Designing a nanobody against a glutaredoxin-related protein from Hoylesella shahii

A methionine in a loop, just ahead of a pair of cysteines, marks the binding site on this glutaredoxin-related protein from Hoylesella shahii. The site also takes in neighbouring loops and a helical face. All structures and binding outcomes here are computed, not measured.

Target: MTKVFVMATCPDCTQVKQKLAGNPAYELIDIGEHVRNLKQFLTLRDSNEAFNNAKTHGSVGIPCFLFEDGTVKFDLDSLNLDNIPSGSACSLDGKGC

Starting nanobody: EVQLAESGGGLVEPGGSLRLSCAASGRIARIFFMGWGRQAPGKQRELVATISEYGGADYVDSVKGRFTISRDNAKNTVYLQMNSLKPEDTAVYYCNALSMDYDRRLSYSWGQGTQVTVSS

The two are predicted to dock like this:
């Protein structure tokens, strides 16, 4: 469904993982867990203009949301807010590492 | 910030070998992955090989059996042993690394590249 690239050592990813845990609409992919997962993420990162700011600043670009239509977003607010309670801290700090 | 310094590129005949090295320096607490990409003229950069801090490696199919990635964690250095080189391996080879500094900030960086030319 929607792919969500995260890493266990990324503080911004903790809230994303908690909010999306057990939700079958989302597949969490930890890029630090396997080289295979890192390759999948880097292939996306190297080919997608959404990562231009991350590339300029040397940041990784996680958490990262890849929708089925190919759209890439970096904040939790880009998800359907009907599934996330009003006043969630994630809506205030949705930027990646 | 992380700086990556590649070395070992050069001109080699088909069938020959080269060994690339890349040293990482800067504020580095941990390097999760190091690897190599390459870019031939007029082509997109492609990932060639990646190695985890625990030694797990992945390769693009075109180099499997010919290239070997390794790393020396104590020196923050990654190596690419390239055997049985072919003209299609001609490219600028770039080192990359996914690392964390002492403030737990993650970085993903590429080096400046080293030219590998395979020509008779």
């Amino acid at each position: 469904m929607t792919k969500v690239f995260v890493m266990a050592t990324c503080p911004d990813c903790t809230q994303v993982k908690q909010k999306l845990a057990g939700n079958p609409a989302y597949e969490l992919i930890d890029i630090g867990e396997h080289v295979r997962n890192l390759k999948q993420f880097l292939t996306l990162r190297d080919s997608n203009e959404a990562f231009n700011n991350a590339k300029t600043h040397g940041s990784v670009g996680i958490p990262c949301f890849l929708f089925e239509d190919g759209t890439v977003k970096f904040d939790l607010d880009s998800l359907n807010l009907d599934n996330i309670p009003s006043g969630s801290a994630c809506s205030l700090d949705g930027k990646g590492c | 910030e992380v700086q990556l310094a590649e070395s070992g590129g050069g001109l080699v005949e088909p069938g020959g070998s080269l060994r690339l090295s890349c040293a990482a320096s800067g504020r580095i607490a941990r390097i999760f992955f190091m690897g190599w990409g390459r870019q031939a003229p007029g082509k997109q950069r492609e990932l060639v090989a990646t190695i985890s801090e625990y030694g797990g490696a992945d390769y693009v199919d075109s180099v499997k059996g010919r290239f070997t990635i390794s790393r020396d964690n104590a020196k923050n250095t990654v190596y690419l042993q390239m055997n049985s080189l072919k003209p299609e391996d001609t490219a600028v080879y770039y080192c990359n690394a996914l690392s964390m500094d002492y403030d737990r900030r993650l970085s993903y960086s590429w080096g400046q590249g080293t030219q590998v030319t395979v020509s008779s």

Residues are numbered sequentially along each chain, not by an antibody scheme. At the start, the binder's F33, L47, T50 and Y108 cover the target's helical V35, L38 and L42, while its F32, L98 and L106 gather around target M7. Binder D58 forms a salt bridge with target K39. Each step mutates the template, meaning the best design so far, and is judged against it.

Step 1. Do F32R, R104H and L106P together improve binding to the target? Result: Yes, an improvement is predicted, and this becomes the template. In CDR1, R32 gives up the phenylalanine's contacts with target M7 and T9 and hydrogen-bonds to the backbone of target G32. In CDR3, H104 rests on target T9, where the arginine had no steady partner. P106 keeps the leucine's contacts with target M7 and C10 and adds V60 and I62. Proline may stiffen the loop while offering a compact nonpolar surface, but the three mutations share the credit.

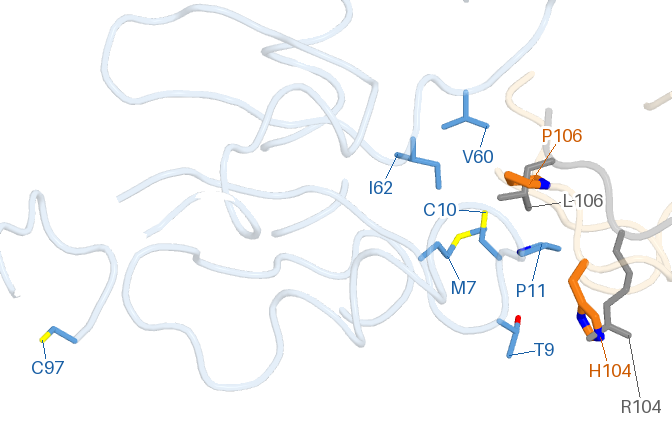
L106P and R104H near target M7, T9, C10, V60 and I62, with old side chains gray, new ones orange and target residues blue. Dashes in these pictures mark polar contacts in a single prediction; the discussion ignores those that don't recur across predictions.

Step 2. What is the expected effect of R32Y on binding? Result: Essentially none is expected, and the template stays. The tyrosine loses the hydrogen bond to target G32 but lies against both G32 and M7, while a few CDR3 contacts lapse. Ring packing appears to compensate, so this position does not strictly need arginine.

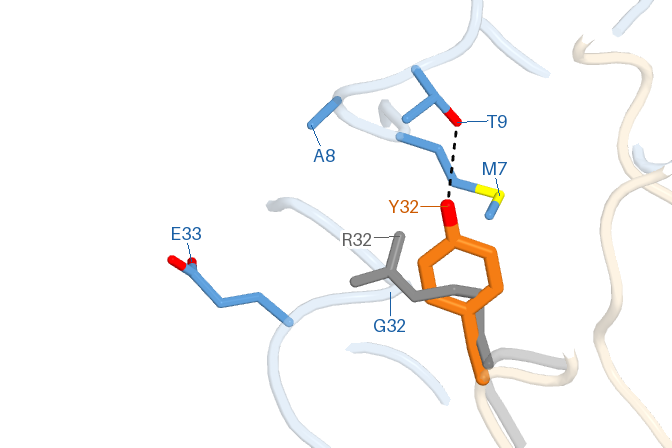
R32Y beside target M7, T9, G32 and E33.

Step 3. After R32Y, F33H and H104R, how well does the nanobody bind? Result: Probably far less well than before, and no reliable pose emerges. R32Y alone is neutral, so suspicion falls on the other two. In the template, F33 of CDR1 lies across target G32, H34, V35 and L38, a largely nonpolar patch that may suit histidine poorly. H104R also removes the ring that meets target T9.

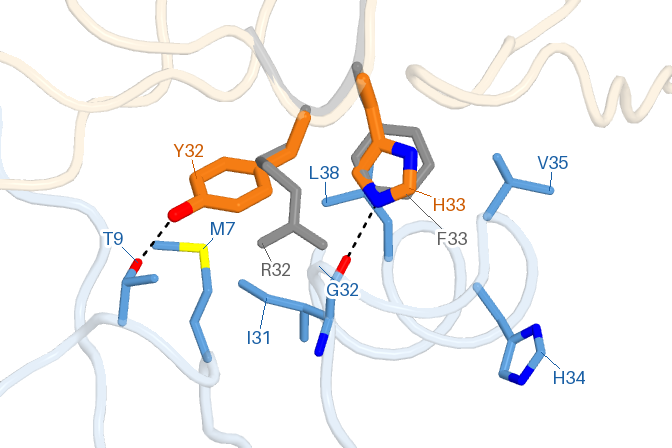
F33H and R32Y with target M7, G32, H34, V35 and L38.

Step 4. R32V, F33W and T50I: keep or toss? Result: Toss; predicted binding worsens. The model cannot place this variant with confidence, so only the old contacts offer clues. Valine cannot make the arginine's side-chain hydrogen bond to target G32, and tryptophan may be too large for the F33 site. The effect of isoleucine at CDR2 position 50, next to target V35, cannot be separated out.

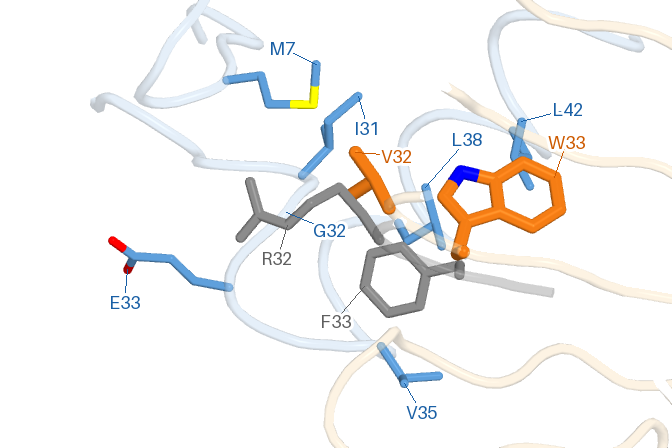
F33W and R32V near target G32, E33, V35 and L38.

Step 5. Does the variant with F33L, D58Y and P106W bind better? Result: No, a large regression is predicted, with no dependable pose. Three contact points change at once. Leucine removes the flat ring facing target V35 and L38, tyrosine removes the CDR2 charge paired with target K39, and tryptophan puts a bulky group where proline fits against target M7 and V60. Any of these could be responsible.

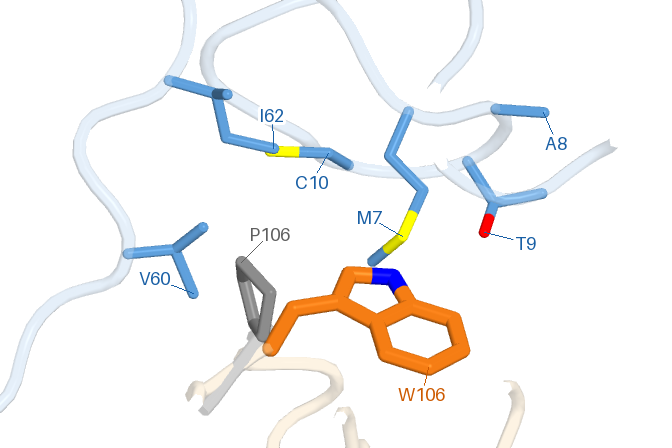
P106W, laid onto the earlier design's pose, with target M7, C10, V60 and I62.

Step 6. How are F33P and L98M expected to affect binding? Result: They are expected to diminish it greatly, and the docking is uncertain. Proline lacks the reach of F33 and may distort the backbone at the end of CDR1. Methionine is still hydrophobic, but more flexible than L98 of CDR3, which nestles among target M7, I31 and V60. Proline seems the harsher change, though neither is tested alone.

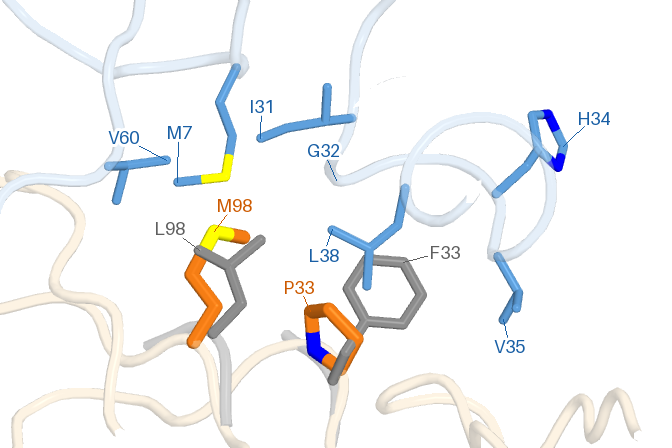
F33P and L98M with target M7, I31, V35, L38 and V60.

Step 7. With T50F, S107N and Y108L, how well does the nanobody bind? Result: Probably better than before, and all three enter the template. T50 reaches only target V35, whereas F50 spans V35, L38, K39 and L42, plausibly filling out the hydrophobic face of the helix. In CDR3, L108 keeps the tyrosine's contacts with target L42 and R45 and adds V60, while N107, like the serine, only grazes the target. The binder's framework R45 also gains a salt bridge to target D46. Wider coverage of the helix is the likeliest explanation, though no single mutation is isolated.

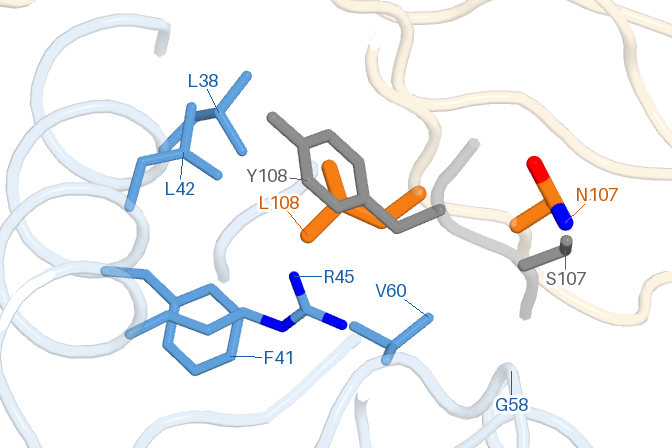
Y108L and S107N near target F41, L42, R45, G58 and V60.

Step 8. Is S52D one to keep or toss? Result: Keep; modelled binding improves, and D52 joins the template. Neither serine nor aspartate at this CDR2 position has a steady target contact. Elsewhere, binder H104 gains a backbone hydrogen bond with target T9, and binder P106 reaches target C97. The benefit is presumably indirect, and the contacts do not show how it arises.

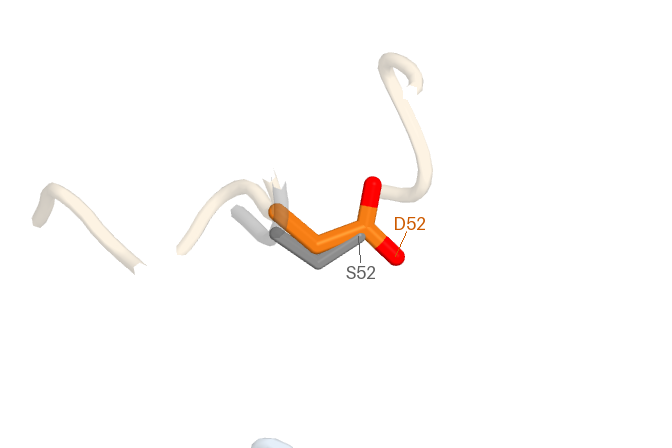
S52D, with no target residue close enough to be drawn.

Step 9. Are R32H, F33H and N96W an improvement? Result: No, the prediction is a severe regression. H32 still hydrogen-bonds to the backbone of target G32, but loses the arginine's bond to E33. H33 keeps the phenylalanine's neighbours and adds a hydrogen bond to the backbone of target I31. W96, at the base of CDR3, presses on target L38 and L42, which the asparagine only brushes. Meanwhile, binder F50 loses target L38, L47 loses target K39, and H104 loses its bond to target T9. The new contacts may come at the cost of better ones.

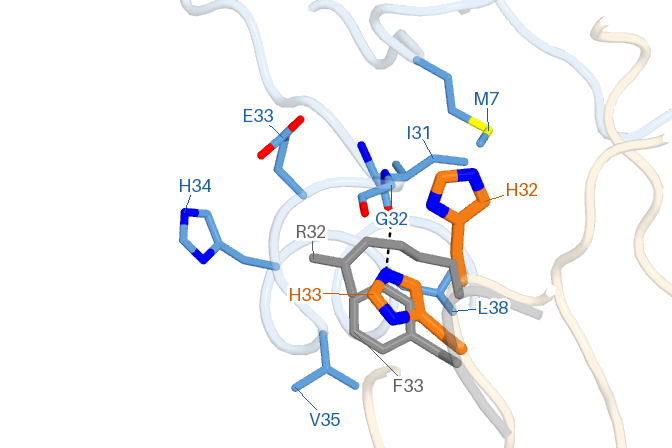
F33H and R32H with target I31, G32, E33, H34, V35 and L38.

Step 10. What should we expect from F33Y, N96I and R105H? Result: They are expected to diminish binding. Y33 preserves the ring's contacts and adds hydrogen bonds to the backbone of target H34 and V35. I96 has no steady partner, and H105 in CDR3 just skims target P11, where the arginine had no lasting contact. Binder L108 loses target F41, and framework W110 loses target L42. Looser packing along the helix may outweigh the extra hydrogen bonds.

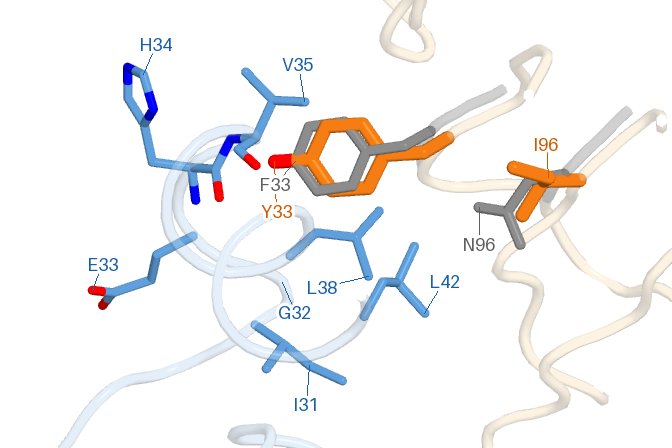
F33Y and N96I with target H34, V35, L38 and L42.

Step 11. How well does the nanobody bind after D58N and R105F? Result: Probably much less well, and no trustworthy pose is found. Asparagine is close to aspartate in size but has no charge, so it cannot form the salt bridge with target K39. R105 has no steady target contact to lose, although a phenylalanine there could disturb the loop. The missing charge is the simpler explanation, but it is unproven.

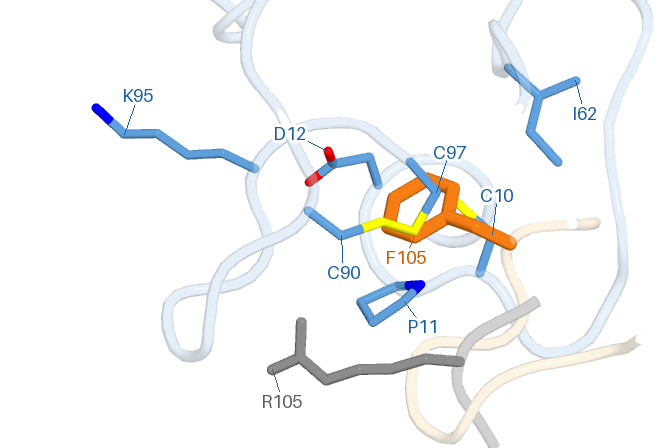
R105F, laid onto the earlier design's pose, near target C10, P11, D12 and C97.

Step 12. R32Q, M100Q and P106F: keep or toss? Result: Toss; predicted binding worsens sharply, and the pose is left in doubt. Q32 is shorter than the arginine that bonds to the backbone of target G32 and E33. Q100 puts a polar amide where the CDR3 methionine leans on target M7 and T9. F106 replaces the compact proline beside target M7, V60 and C97. The packing around target M7 may therefore suffer twice.

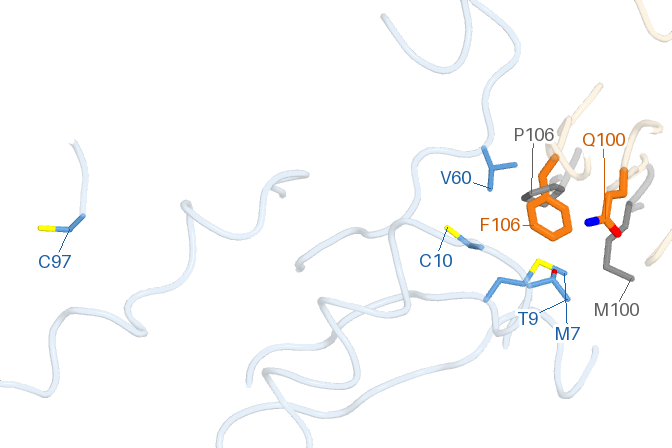
P106F and M100Q with target M7, T9, C10, V60 and C97.

Step 13. Do N96Y, H104N and P106M make a better binder? Result: No, a steep decline is predicted, without a convincing pose. Tyrosine adds bulk near target L38 and L42, asparagine removes the ring resting on target T9, and methionine lifts the proline's restraint on the backbone. All three lie in CDR3, so an altered loop shape is a reasonable guess.

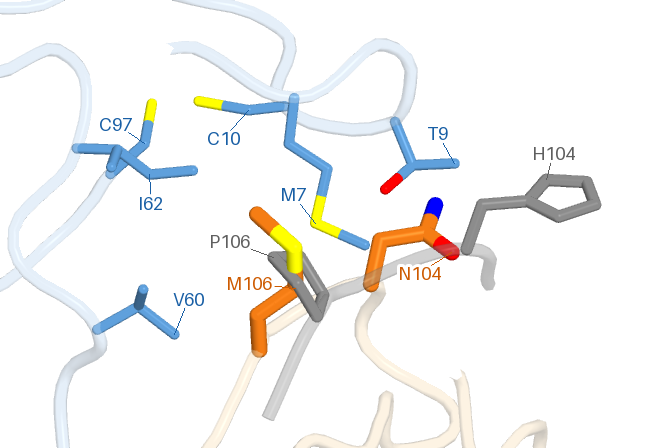
P106M and H104N with target M7, T9, V60 and I62.

Step 14. What is the expected effect of A57T and S99A? Result: They are expected to enhance binding, and both pass into the template. Neither position 57 in CDR2 nor position 99 in CDR3 touches the target steadily, before or after. The only contact change is that binder L98 leaves target L38, which does not explain the gain. The mutations might help the loops hold their shape.

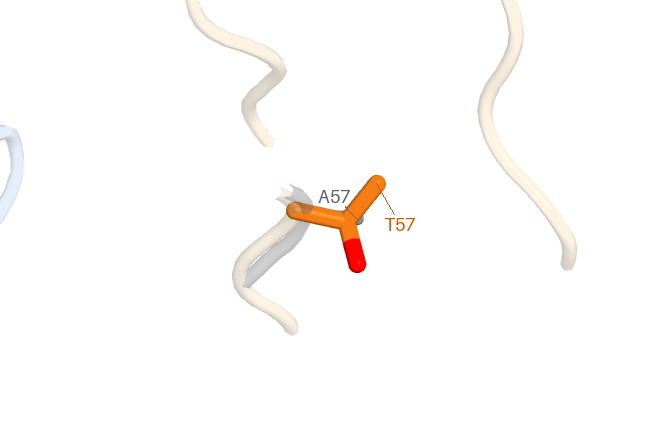
A57T, with no target residue near enough to appear.

Step 15. After R32F and D58G, how well does it bind? Result: Probably far less well, with no settled position on the target. F32 restores the starting residue and gives up the hydrogen bonds to target G32 and E33. Glycine at binder position 58 erases both the salt bridge to target K39 and the contact with V35. Since another aromatic residue is tolerated at position 32 in step 2, D58G is the stronger suspect.

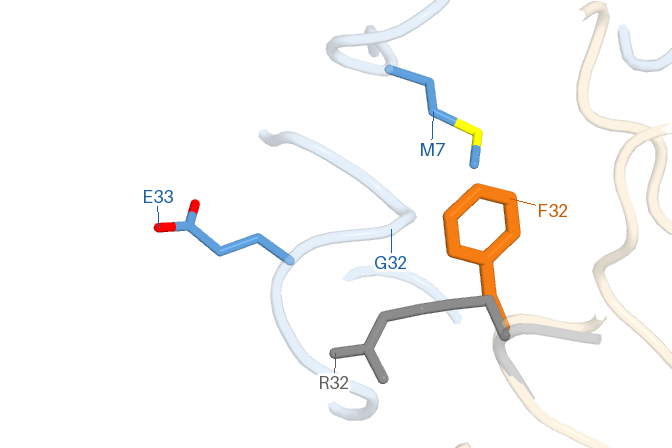
R32F, laid onto the earlier design's pose, with target M7, G32 and E33.

Step 16. Should we keep or toss F33N, F50L and L98V? Result: Toss; computed binding falls steeply, and no firm pose is obtained. Each mutation shrinks a hydrophobic contact residue. F33 and F50 both cover target V35 and L38, while L98 meets target M7 and I31. Smaller side chains, one of them polar, probably leave this surface poorly filled.

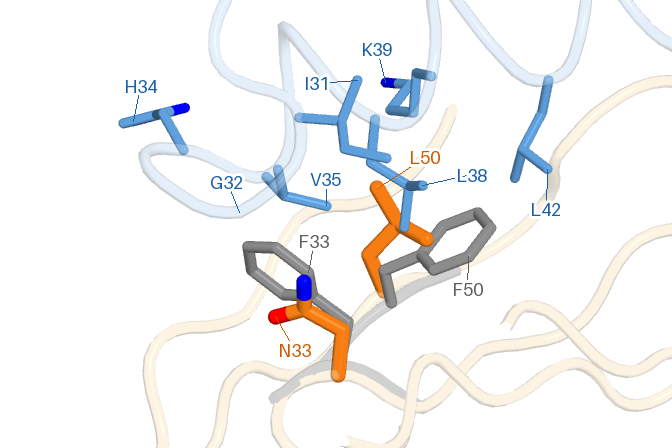
F33N and F50L with target G32, H34, V35, L38, K39 and L42.

Step 17. Does the N96D and N107D variant improve binding? Result: No, a large regression is predicted. D96 loses the asparagine's light touch on target L38 and L42, and D107 still only brushes target V60. Binder F50 loses target K39 and L42, and H104 no longer rests on target T9. Two new negative charges beside nonpolar surface are costly to shield from water, which may unsettle the interface.

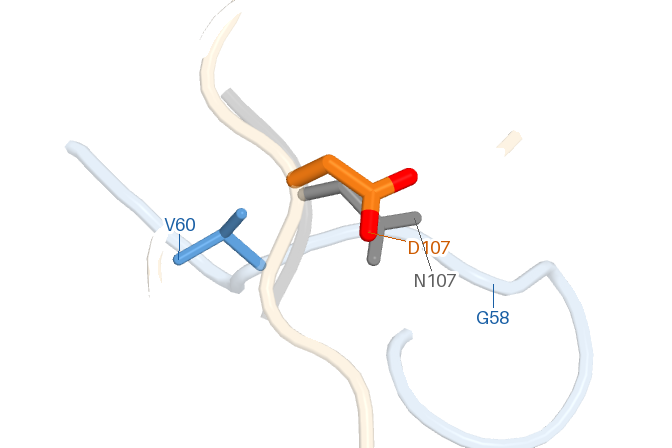
N107D near target G58 and V60.

The best design is the template from step 14, carrying F32R, T50F, S52D, A57T, S99A, R104H, L106P, S107N and Y108L. It is predicted to bind far better than the start, with a confidently modelled interface.

Final nanobody: EVQLAESGGGLVEPGGSLRLSCAASGRIARIRFMGWGRQAPGKQRELVAFIDEYGGTDYVDSVKGRFTISRDNAKNTVYLQMNSLKPEDTAVYYCNALAMDYDHRPNLSWGQGTQVTVSS

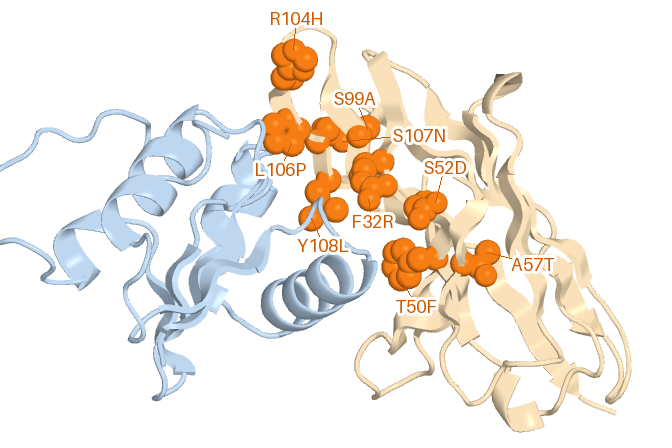
The whole final complex, with the target pale blue, the binder pale orange and side chains that differ from the start as orange spheres.

The predictions favor broad hydrophobic cover of the target's V35, L38 and L42, supplied by the binder's F33, F50, L47, L108 and W110. Two salt bridges flank it: binder D58 to target K39, and binder R45 to target D46. Around target M7, T9 and V60, they favor nonpolar L98 and M100, a compact P106 and the ring of H104. Binder position 32 accepts either an arginine that bonds to the target backbone or a tyrosine that packs against it. Away from the contacts, D52 and the T57 and A99 pair also help in the models.

The predictions argue against replacing the binder's F33, removing the charge of D58, putting larger residues in place of P106, and adding bulk at position 96 or acidic residues at 96 and 107. Those warnings all come from combined mutations, so the blame on any one residue remains an inference.